The target is a protein from Pseudomonadota annotated as putative thiamine-phosphate synthase 2. The site considered here spans strands and neighbouring loops, mixing arginines and histidines with hydrophobic side chains.

Target sequence: MSDNFVLATGVDTLEENENRAFDLNGVSVLICKTVEGIYAVENMCTHQLQPLEGGRIRGCFVFCPLHGQRFDLKDGSPIGALTKKPIRVFPVKIENDDIYVDMSA

The starting design is an 88-residue minibinder with no reliably placed complex.

Starting sequence: GPPSPIPKPGGTPAENELLYRMDIMEQEMQKLLAKMEEGKLSKKAFLAALKGYRKKLEAMEVPEALKEEKQMYFQKIENFRKSALAMQ

Folding the sequences together gives this model.
């Protein structure tokens, strides 16, 4: 198995509880800086295929900005009534204050 | 066990209680939208329920720190309404 870590952005470019989407190898990836760590998930709510970017972050959860469908950033699990389909989660590595995302998964 | 349904804010206990109440209201609207998408609740009944939630939110007194949050929840109700009106 090979790693495919792609640079997303620097750690200091994000504030706490901020998210921002990046196009990494043709995939829209949402980088989420939380009080518990930095997470990378696919930037698409599985309810109605809407971007998650701009949704609120509380703890290790992101809330879809349209109808508030909540997803666990650690494993992509949906919490709530609108969808049962998880979002994709990508491994993250921090090196020299830069955020890298493993796109091989 | 399952994760907590209520997000943990950085506010006071009184502010957290109000945030909890607004979050529960949103979760109730989510359940109703899911029922309507499944054909188990009429569009008319769903829209009537949204008017009730809007009135409940209007009556909720919140401190200055939560006024932007309350405005965000009014926008969420509008998002639910627009979604229902766009359905066939």
């Amino acid at each position: 198995m090979s790693d495919n870590f792609v640079l997303a952005t620097g750690v200091d470019t994000l504030e706490e509880n901020e998210n921002r989407a990046f196009d990494l190898n043709g995939v829209s990836v949402l980088i989420c800086k939380t009080v518990e760590g930095i997470y990378a998930v696919e930037n698409m709510c599985t309810h109605q295929l809407q971007p998650l970017e701009g949704g609120r972050i509380r703890g290790c959860f992101v809330f879809c900005p349209l109808h508030g469908q909540r997803f666990d950033l650690k494993d992509g699990s949906p919490i709530g009534a609108l969808t049962k389909k998880p979002i994709r989660v990508f491994p993250v590595k921090i090196e020299n204050d830069d955020i890298y995302v493993d796109m091989s998964a | 066990g399952p994760p907590s349904p209520i997000p943990k804010p950085g506010g006071t206990p009184a502010e957290n209680e109000l945030l909890y109440r607004m979050d529960i209201m949103e979760q109730e609207m989510q359940k109703l939208l899911a029922k309507m998408e499944e054909g188990k609740l009429s569009k008319k009944a769903f829209l009537a329920a949204l008017k009730g939630y809007r009135k409940k939110l209007e009556a909720m007194e919140v401190p200055e720190a939560l006024k932007e949050e309350k405005q965000m929840y009014f926008q969420k109700i509008e998002n639910f309404r627009k979604s229902a009106l766009a359905m066939q």

All structures and outcomes here are computed predictions, not measurements. Each candidate makes one change to the running best, initially the starting design, and is ranked against it.

## Alanine 34 to tyrosine

Once alanine 34 to tyrosine is introduced in the binder's first helix, the predicted interaction weakens. Neither version docks convincingly, so no contact explains the loss. Alanine stays.

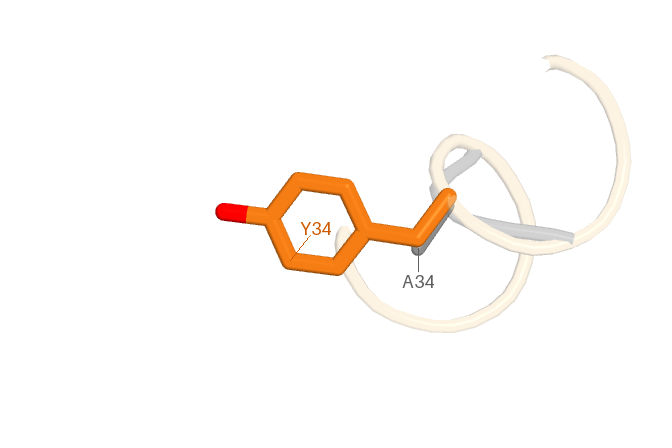
Alanine 34 to tyrosine, with the old binder laid onto the new pose, the old side chain gray and the new one orange; target residues, otherwise blue, are too distant to draw. Only one of the repeated predictions is pictured each time, with dashes for its possible hydrogen bonds; the description keeps to bonds found in a majority of the models.

## Glutamine 30 to valine

Given glutamine 30 to valine, a turn earlier in that helix, the binder is expected to bind worse. Valine is shorter and lacks the hydrogen-bonding amide, but without a dependable pose for either version, the cause remains open. The change is dropped.

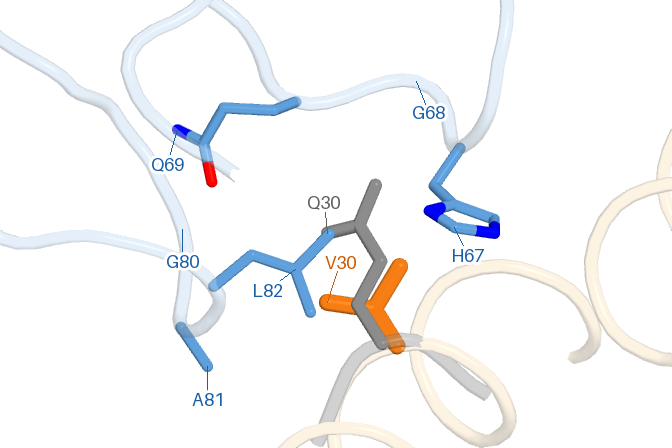
Glutamine 30 to valine, with target His67, Gly68, Ala81 and Leu82.

## Glutamine 30 to histidine

Changing glutamine 30 to histidine probably makes a worse binder, according to the prediction. The side chain remains polar, but the placement is still too uncertain to interpret. The starting design remains the running best.

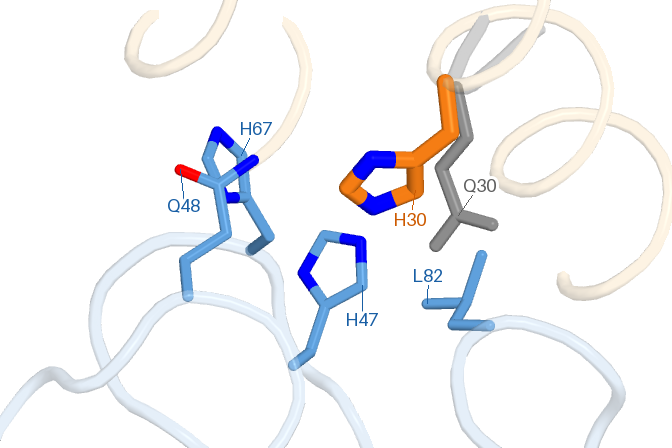
Glutamine 30 to histidine, with the old binder laid onto the new pose beside target His47, Gln48, His67 and Leu82.

## Glutamate 26 to leucine

After glutamate 26 to leucine in the first helix, the modelled interface is plausibly more stable. A well-defined pose appears, with Leu26 resting against target Gly68. Glycine leaves the strand's backbone accessible, and leucine may cover it without the cost of burying a charge. This candidate becomes the running best.

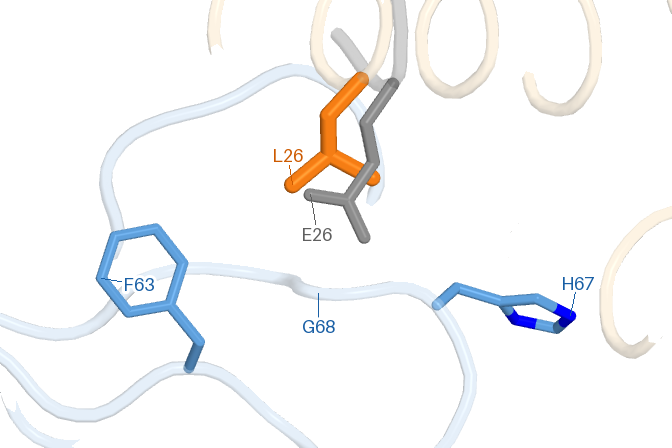
Glutamate 26 to leucine, with target Phe63, His67 and Gly68.

## Leucine 33 to glutamate

Introduced into the running best, leucine 33 to glutamate produces a large loss in predicted binding. Leu33, in the first helix, lies against target His67 and Leu82; with glutamate, the binder has no reliable placement. A carboxylate probably suits this packing role poorly, and leucine is kept.

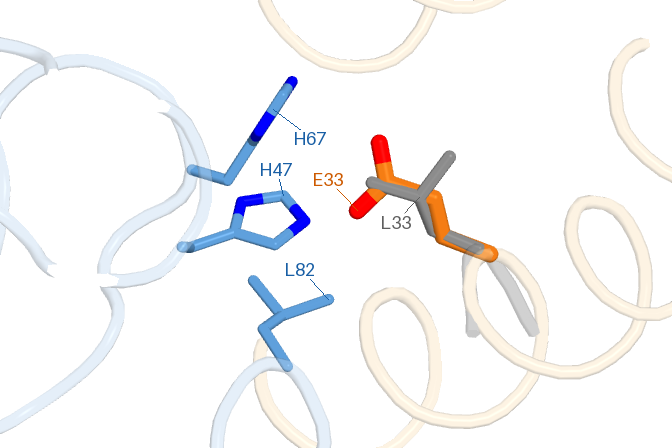
Leucine 33 to glutamate, laid onto the earlier pose beside target His47, His67 and Leu82.

## Glutamine 30 to isoleucine

Modelling glutamine 30 to isoleucine suggests far poorer binding. In the running best, Gln30 hydrogen bonds to the backbone of target His67 and Gly68 and touches Leu82. Isoleucine's side chain cannot form those bonds, which may be why the pose becomes uncertain. Glutamine stays.

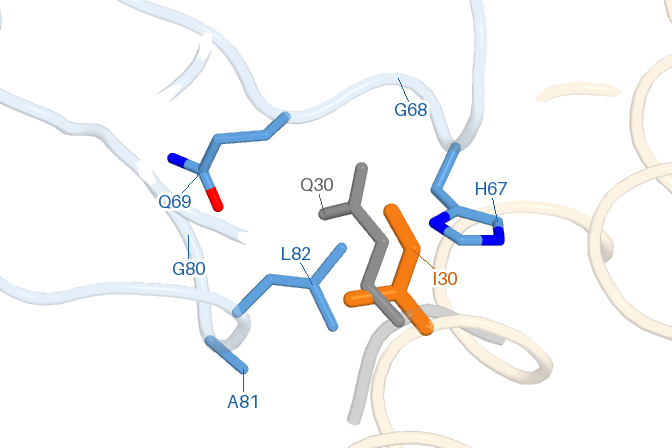
Glutamine 30 to isoleucine, with target His67, Gly68, Ala81 and Leu82.

## Phenylalanine 80 to asparagine

With phenylalanine 80 to asparagine in the third helix, the computed interaction weakens sharply. Phe80 leans on target His67, whereas the variant finds no convincing pose. A small amide probably cannot replace the broad aromatic surface against that histidine. The change is dropped.

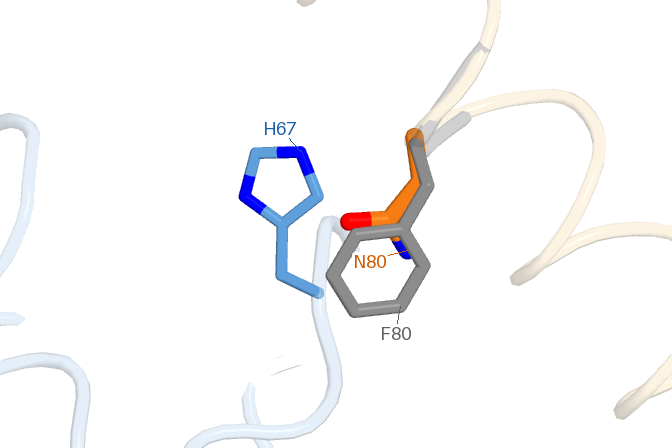
Phenylalanine 80 to asparagine, laid onto the earlier pose beside target His67.

## Glutamate 69 to asparagine

If the third helix is given glutamate 69 to asparagine, the binder is predicted to bind far worse. Glu69 lies against target Arg56 and forms salt bridges with it and Arg58. Neutral asparagine leaves the docking unresolved, suggesting that these arginines need a negative partner here. Glutamate is retained.

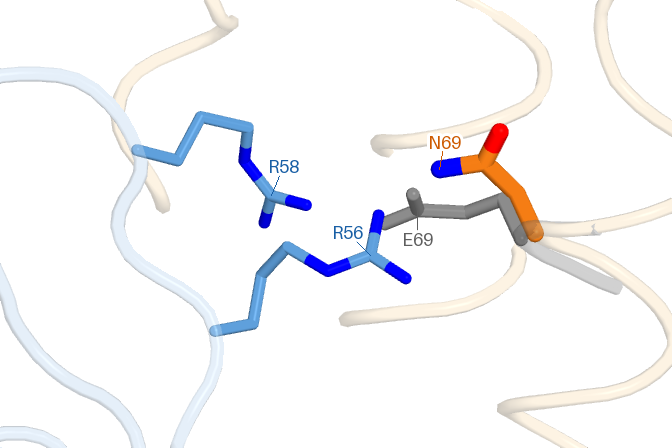
Glutamate 69 to asparagine, laid onto the earlier pose beside target Arg56 and Arg58.

## Glutamine 30 to methionine

The prediction for glutamine 30 to methionine is a probably worse binder. Met30 fits against target Gly68, Gln69 and Leu82, but glutamine's hydrogen bonds to the target backbone disappear. The added packing apparently does not repay that loss, and the running best stands.

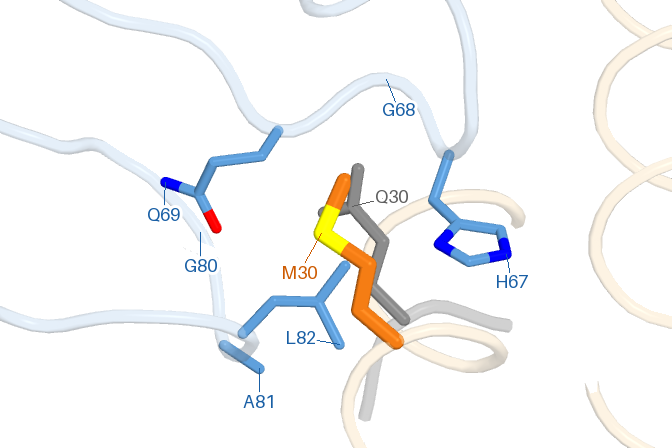
Glutamine 30 to methionine, with target His67, Gly68, Gln69 and Leu82.

## Glutamine 27 to asparagine

The computed interface after glutamine 27 to asparagine, in the first helix, is plausibly more stable. Gln27 has no persistent target contact, and Asn27 only grazes target Gly80 and Ala81. Elsewhere, binder Pro9 now meets target Gly59, and binder Gln30 gains packing against target Ala81 and a hydrogen bond to its backbone. The shorter side chain may help by letting its neighbours settle closer. The change is carried forward.

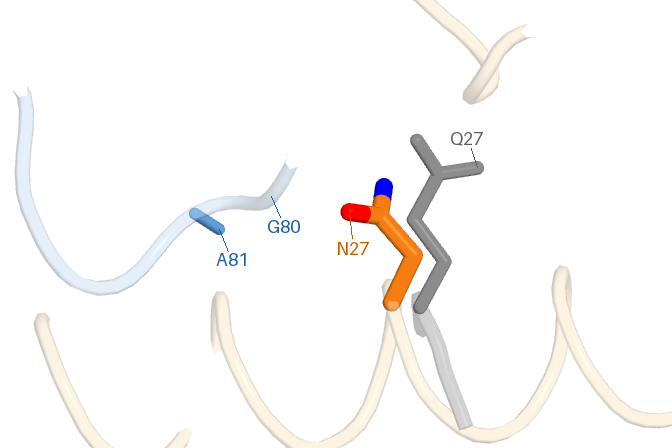
Glutamine 27 to asparagine, with target Gly80 and Ala81.

## Glutamine 30 to serine

In the new running best, glutamine 30 to serine produces a loss in predicted binding. Ser30 still touches target Leu82 but gives up the bonds to the backbone of His67, Gly68 and Ala81. Binder Tyr73 also loses its hold on target Arg56. Serine is polar but probably too short to bridge these backbone groups, so glutamine stays.

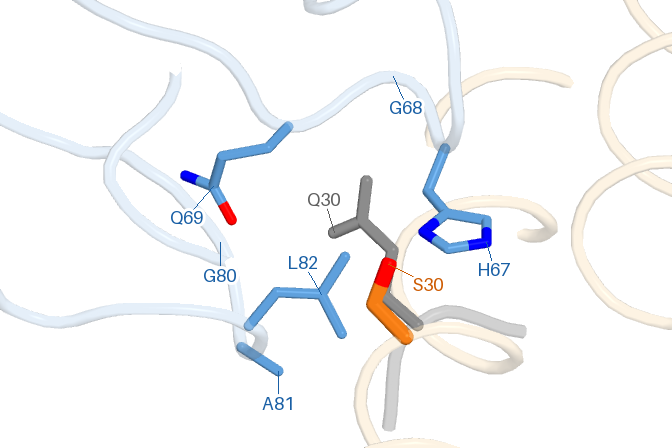
Glutamine 30 to serine, with target His67, Gly68, Ala81 and Leu82.

## Lysine 76 to phenylalanine

Modelling lysine 76 to phenylalanine in the third helix suggests much better binding. Lys76 lies along target Pro65, Leu66, His67 and Gly68 and hydrogen bonds to the Pro65 backbone. Phe76 gives up that bond, keeps the packing and also reaches target Phe63. An aromatic ring plausibly suits this largely nonpolar patch better than a flexible, charged chain.

Other contacts rearrange too. Binder Ile6 meets target Ile79, binder Met72 meets target Phe63, and binder Asp23 forms a salt bridge with target Arg70. Binder Ser4 loses its backbone bond to target Arg70, and contacts between binder Tyr73 and target Arg56 disappear. This candidate becomes the running best.

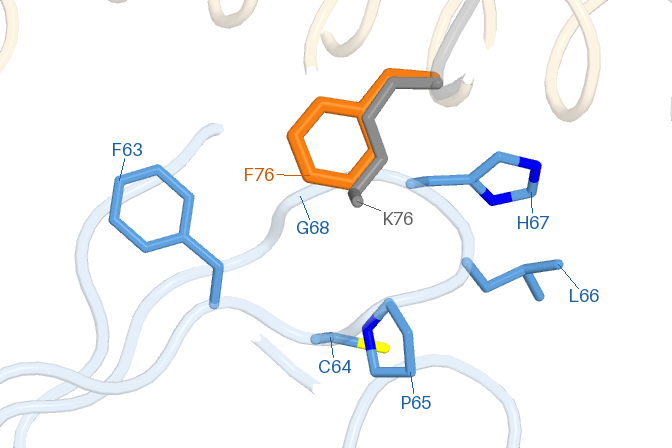
Lysine 76 to phenylalanine, with target Phe63 through Gly68.

## Phenylalanine 76 to serine

Once phenylalanine 76 to serine is introduced, the predicted interaction weakens greatly. The ring that covers target Phe63 and Pro65 through Gly68 is gone, and no trustworthy pose remains. With the lysine result, this suggests that the position needs both bulk and nonpolar character. Phenylalanine is kept.

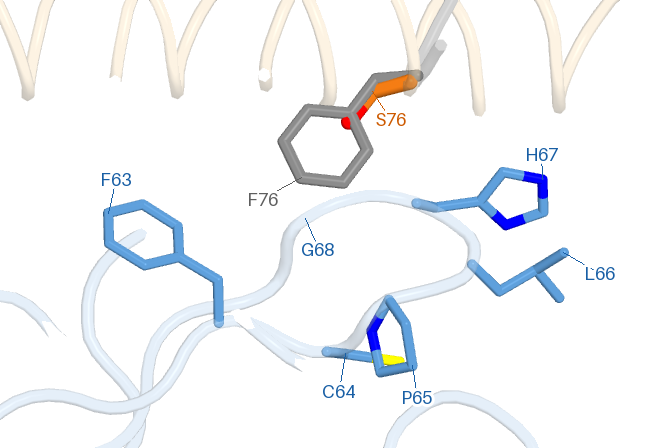
Phenylalanine 76 to serine, with target Phe63 through Gly68.

## Isoleucine 6 to phenylalanine

Given isoleucine 6 to phenylalanine in its N-terminal loop, the binder is expected to bind worse. Both residues hydrogen bond through their backbone to target Arg58 and rest against Arg58, Phe61 and Arg70. Phe6 loses contact with target Ile79, while binder Glu68 gains a salt bridge to target Arg56. The larger, rigid ring may fit less comfortably, though the contacts do not establish this. Isoleucine stays.

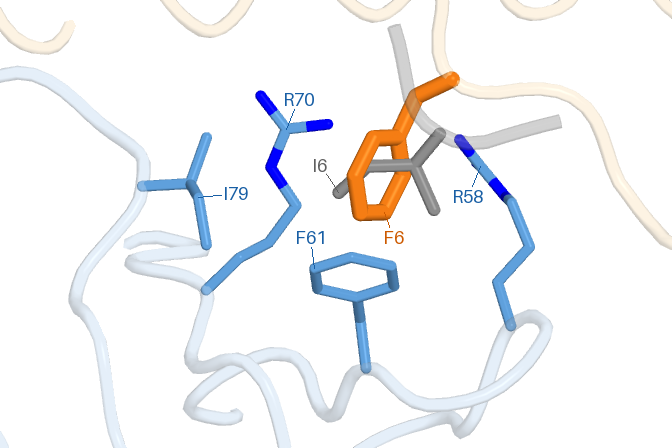
Isoleucine 6 to phenylalanine, with target Arg58, Phe61, Arg70 and Ile79.

## Glutamate 37 to leucine

Glutamate 37 to leucine, in the first helix, is computed to give a probably much worse binder. Glu37 hydrogen bonds to target His47 and Gln48, whereas Leu37 makes no lasting contact. The pose shifts, and binder Ile6 loses target Arg58 and Phe61. New contacts, including a salt bridge from binder Glu15 to target Arg58, do not compensate. Glu37 seems to keep the interface in register and is retained.

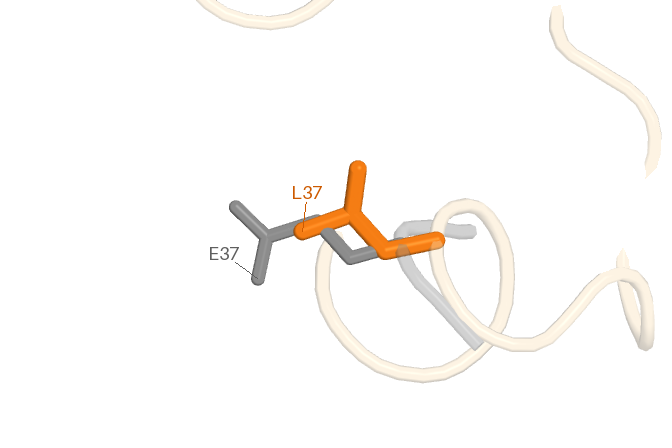
Glutamate 37 to leucine, with the old binder laid onto the new pose and no target residue near enough to draw.

## Isoleucine 6 to valine

After isoleucine 6 to valine, the modelled interface is plausibly about as stable as before. Val6 keeps the backbone bond to target Arg58 and the packing against Arg58 and Phe61, but no longer reaches Arg70 or Ile79. Losing target Ile79 is therefore unlikely, by itself, to explain the phenylalanine result. The running best keeps isoleucine.

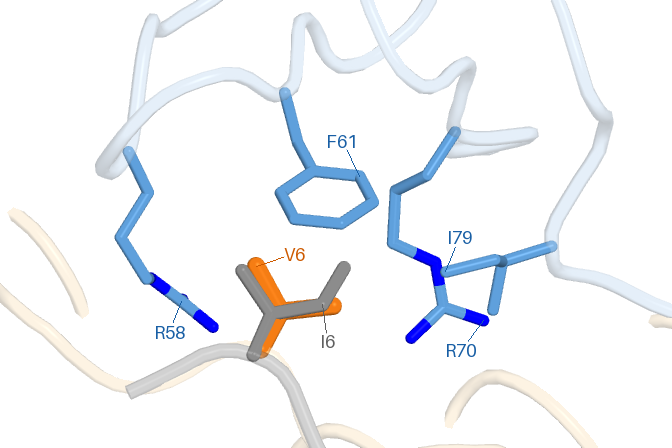
Isoleucine 6 to valine, with target Arg58, Phe61, Arg70 and Ile79.

## Alanine 34 to leucine

Introduced into the running best, alanine 34 to leucine produces essentially no net change in predicted binding. Ala34 only brushes target Ala81, while Leu34 settles against target Leu82. Meanwhile, binder Lys31, Leu33 and Glu37 lose contacts with target Ala81, Leu82 and His47, respectively. The gain and losses may cancel, and the change is not carried forward.

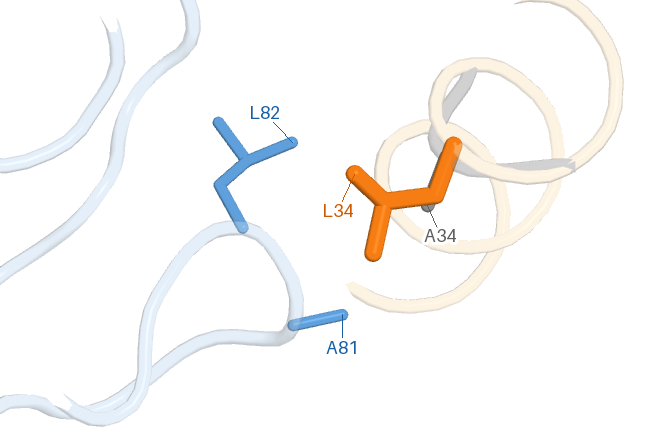
Alanine 34 to leucine, with target Ala81 and Leu82.

## The design and its interface

The best design overall combines glutamate 26 to leucine, glutamine 27 to asparagine and lysine 76 to phenylalanine. It ranks far above the start, and its interface is predicted with confidence.

Final sequence: GPPSPIPKPGGTPAENELLYRMDIMLNEMQKLLAKMEEGKLSKKAFLAALKGYRKKLEAMEVPEALKEEKQMYFQFIENFRKSALAMQ

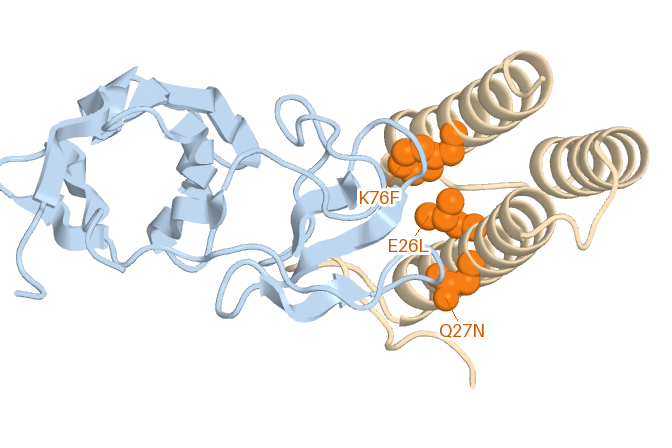
The whole final complex, with the target pale blue, the binder pale orange and side chains that differ from the start as orange spheres.

The predictions favor a hydrophobic centre. Binder Leu26 and Phe76 cover target Phe63 and Gly68, with the ring extending over Pro65, Leu66 and His67. Binder Phe80 and Leu33 also meet target His67, and Leu33 reaches target Leu82. The charged or small polar residues examined at these positions all rank lower.

Around that centre, they favor specific polar partners on the binder: glutamine at 30 for the backbone of target His67, Gly68 and Ala81, glutamate at 37 for target His47 and Gln48, and glutamate at 69 for target Arg56 and Arg58. Asparagine is preferred to glutamine at 27, where it hydrogen bonds to target Arg70 in the final model. Binder Asp23 pairs with target Arg58 and Arg70, though no candidate tests it.

At the edges, binder position 6 accepts isoleucine or valine, and position 34 accepts alanine or leucine. The predictions argue against phenylalanine at 6 and, from a background without a settled pose, tyrosine at 34. Above all, they favor keeping the hydrophobic centre intact and avoiding changes that give up the hydrogen bonds of binder Gln30 and Glu37 or the charge of binder Glu69.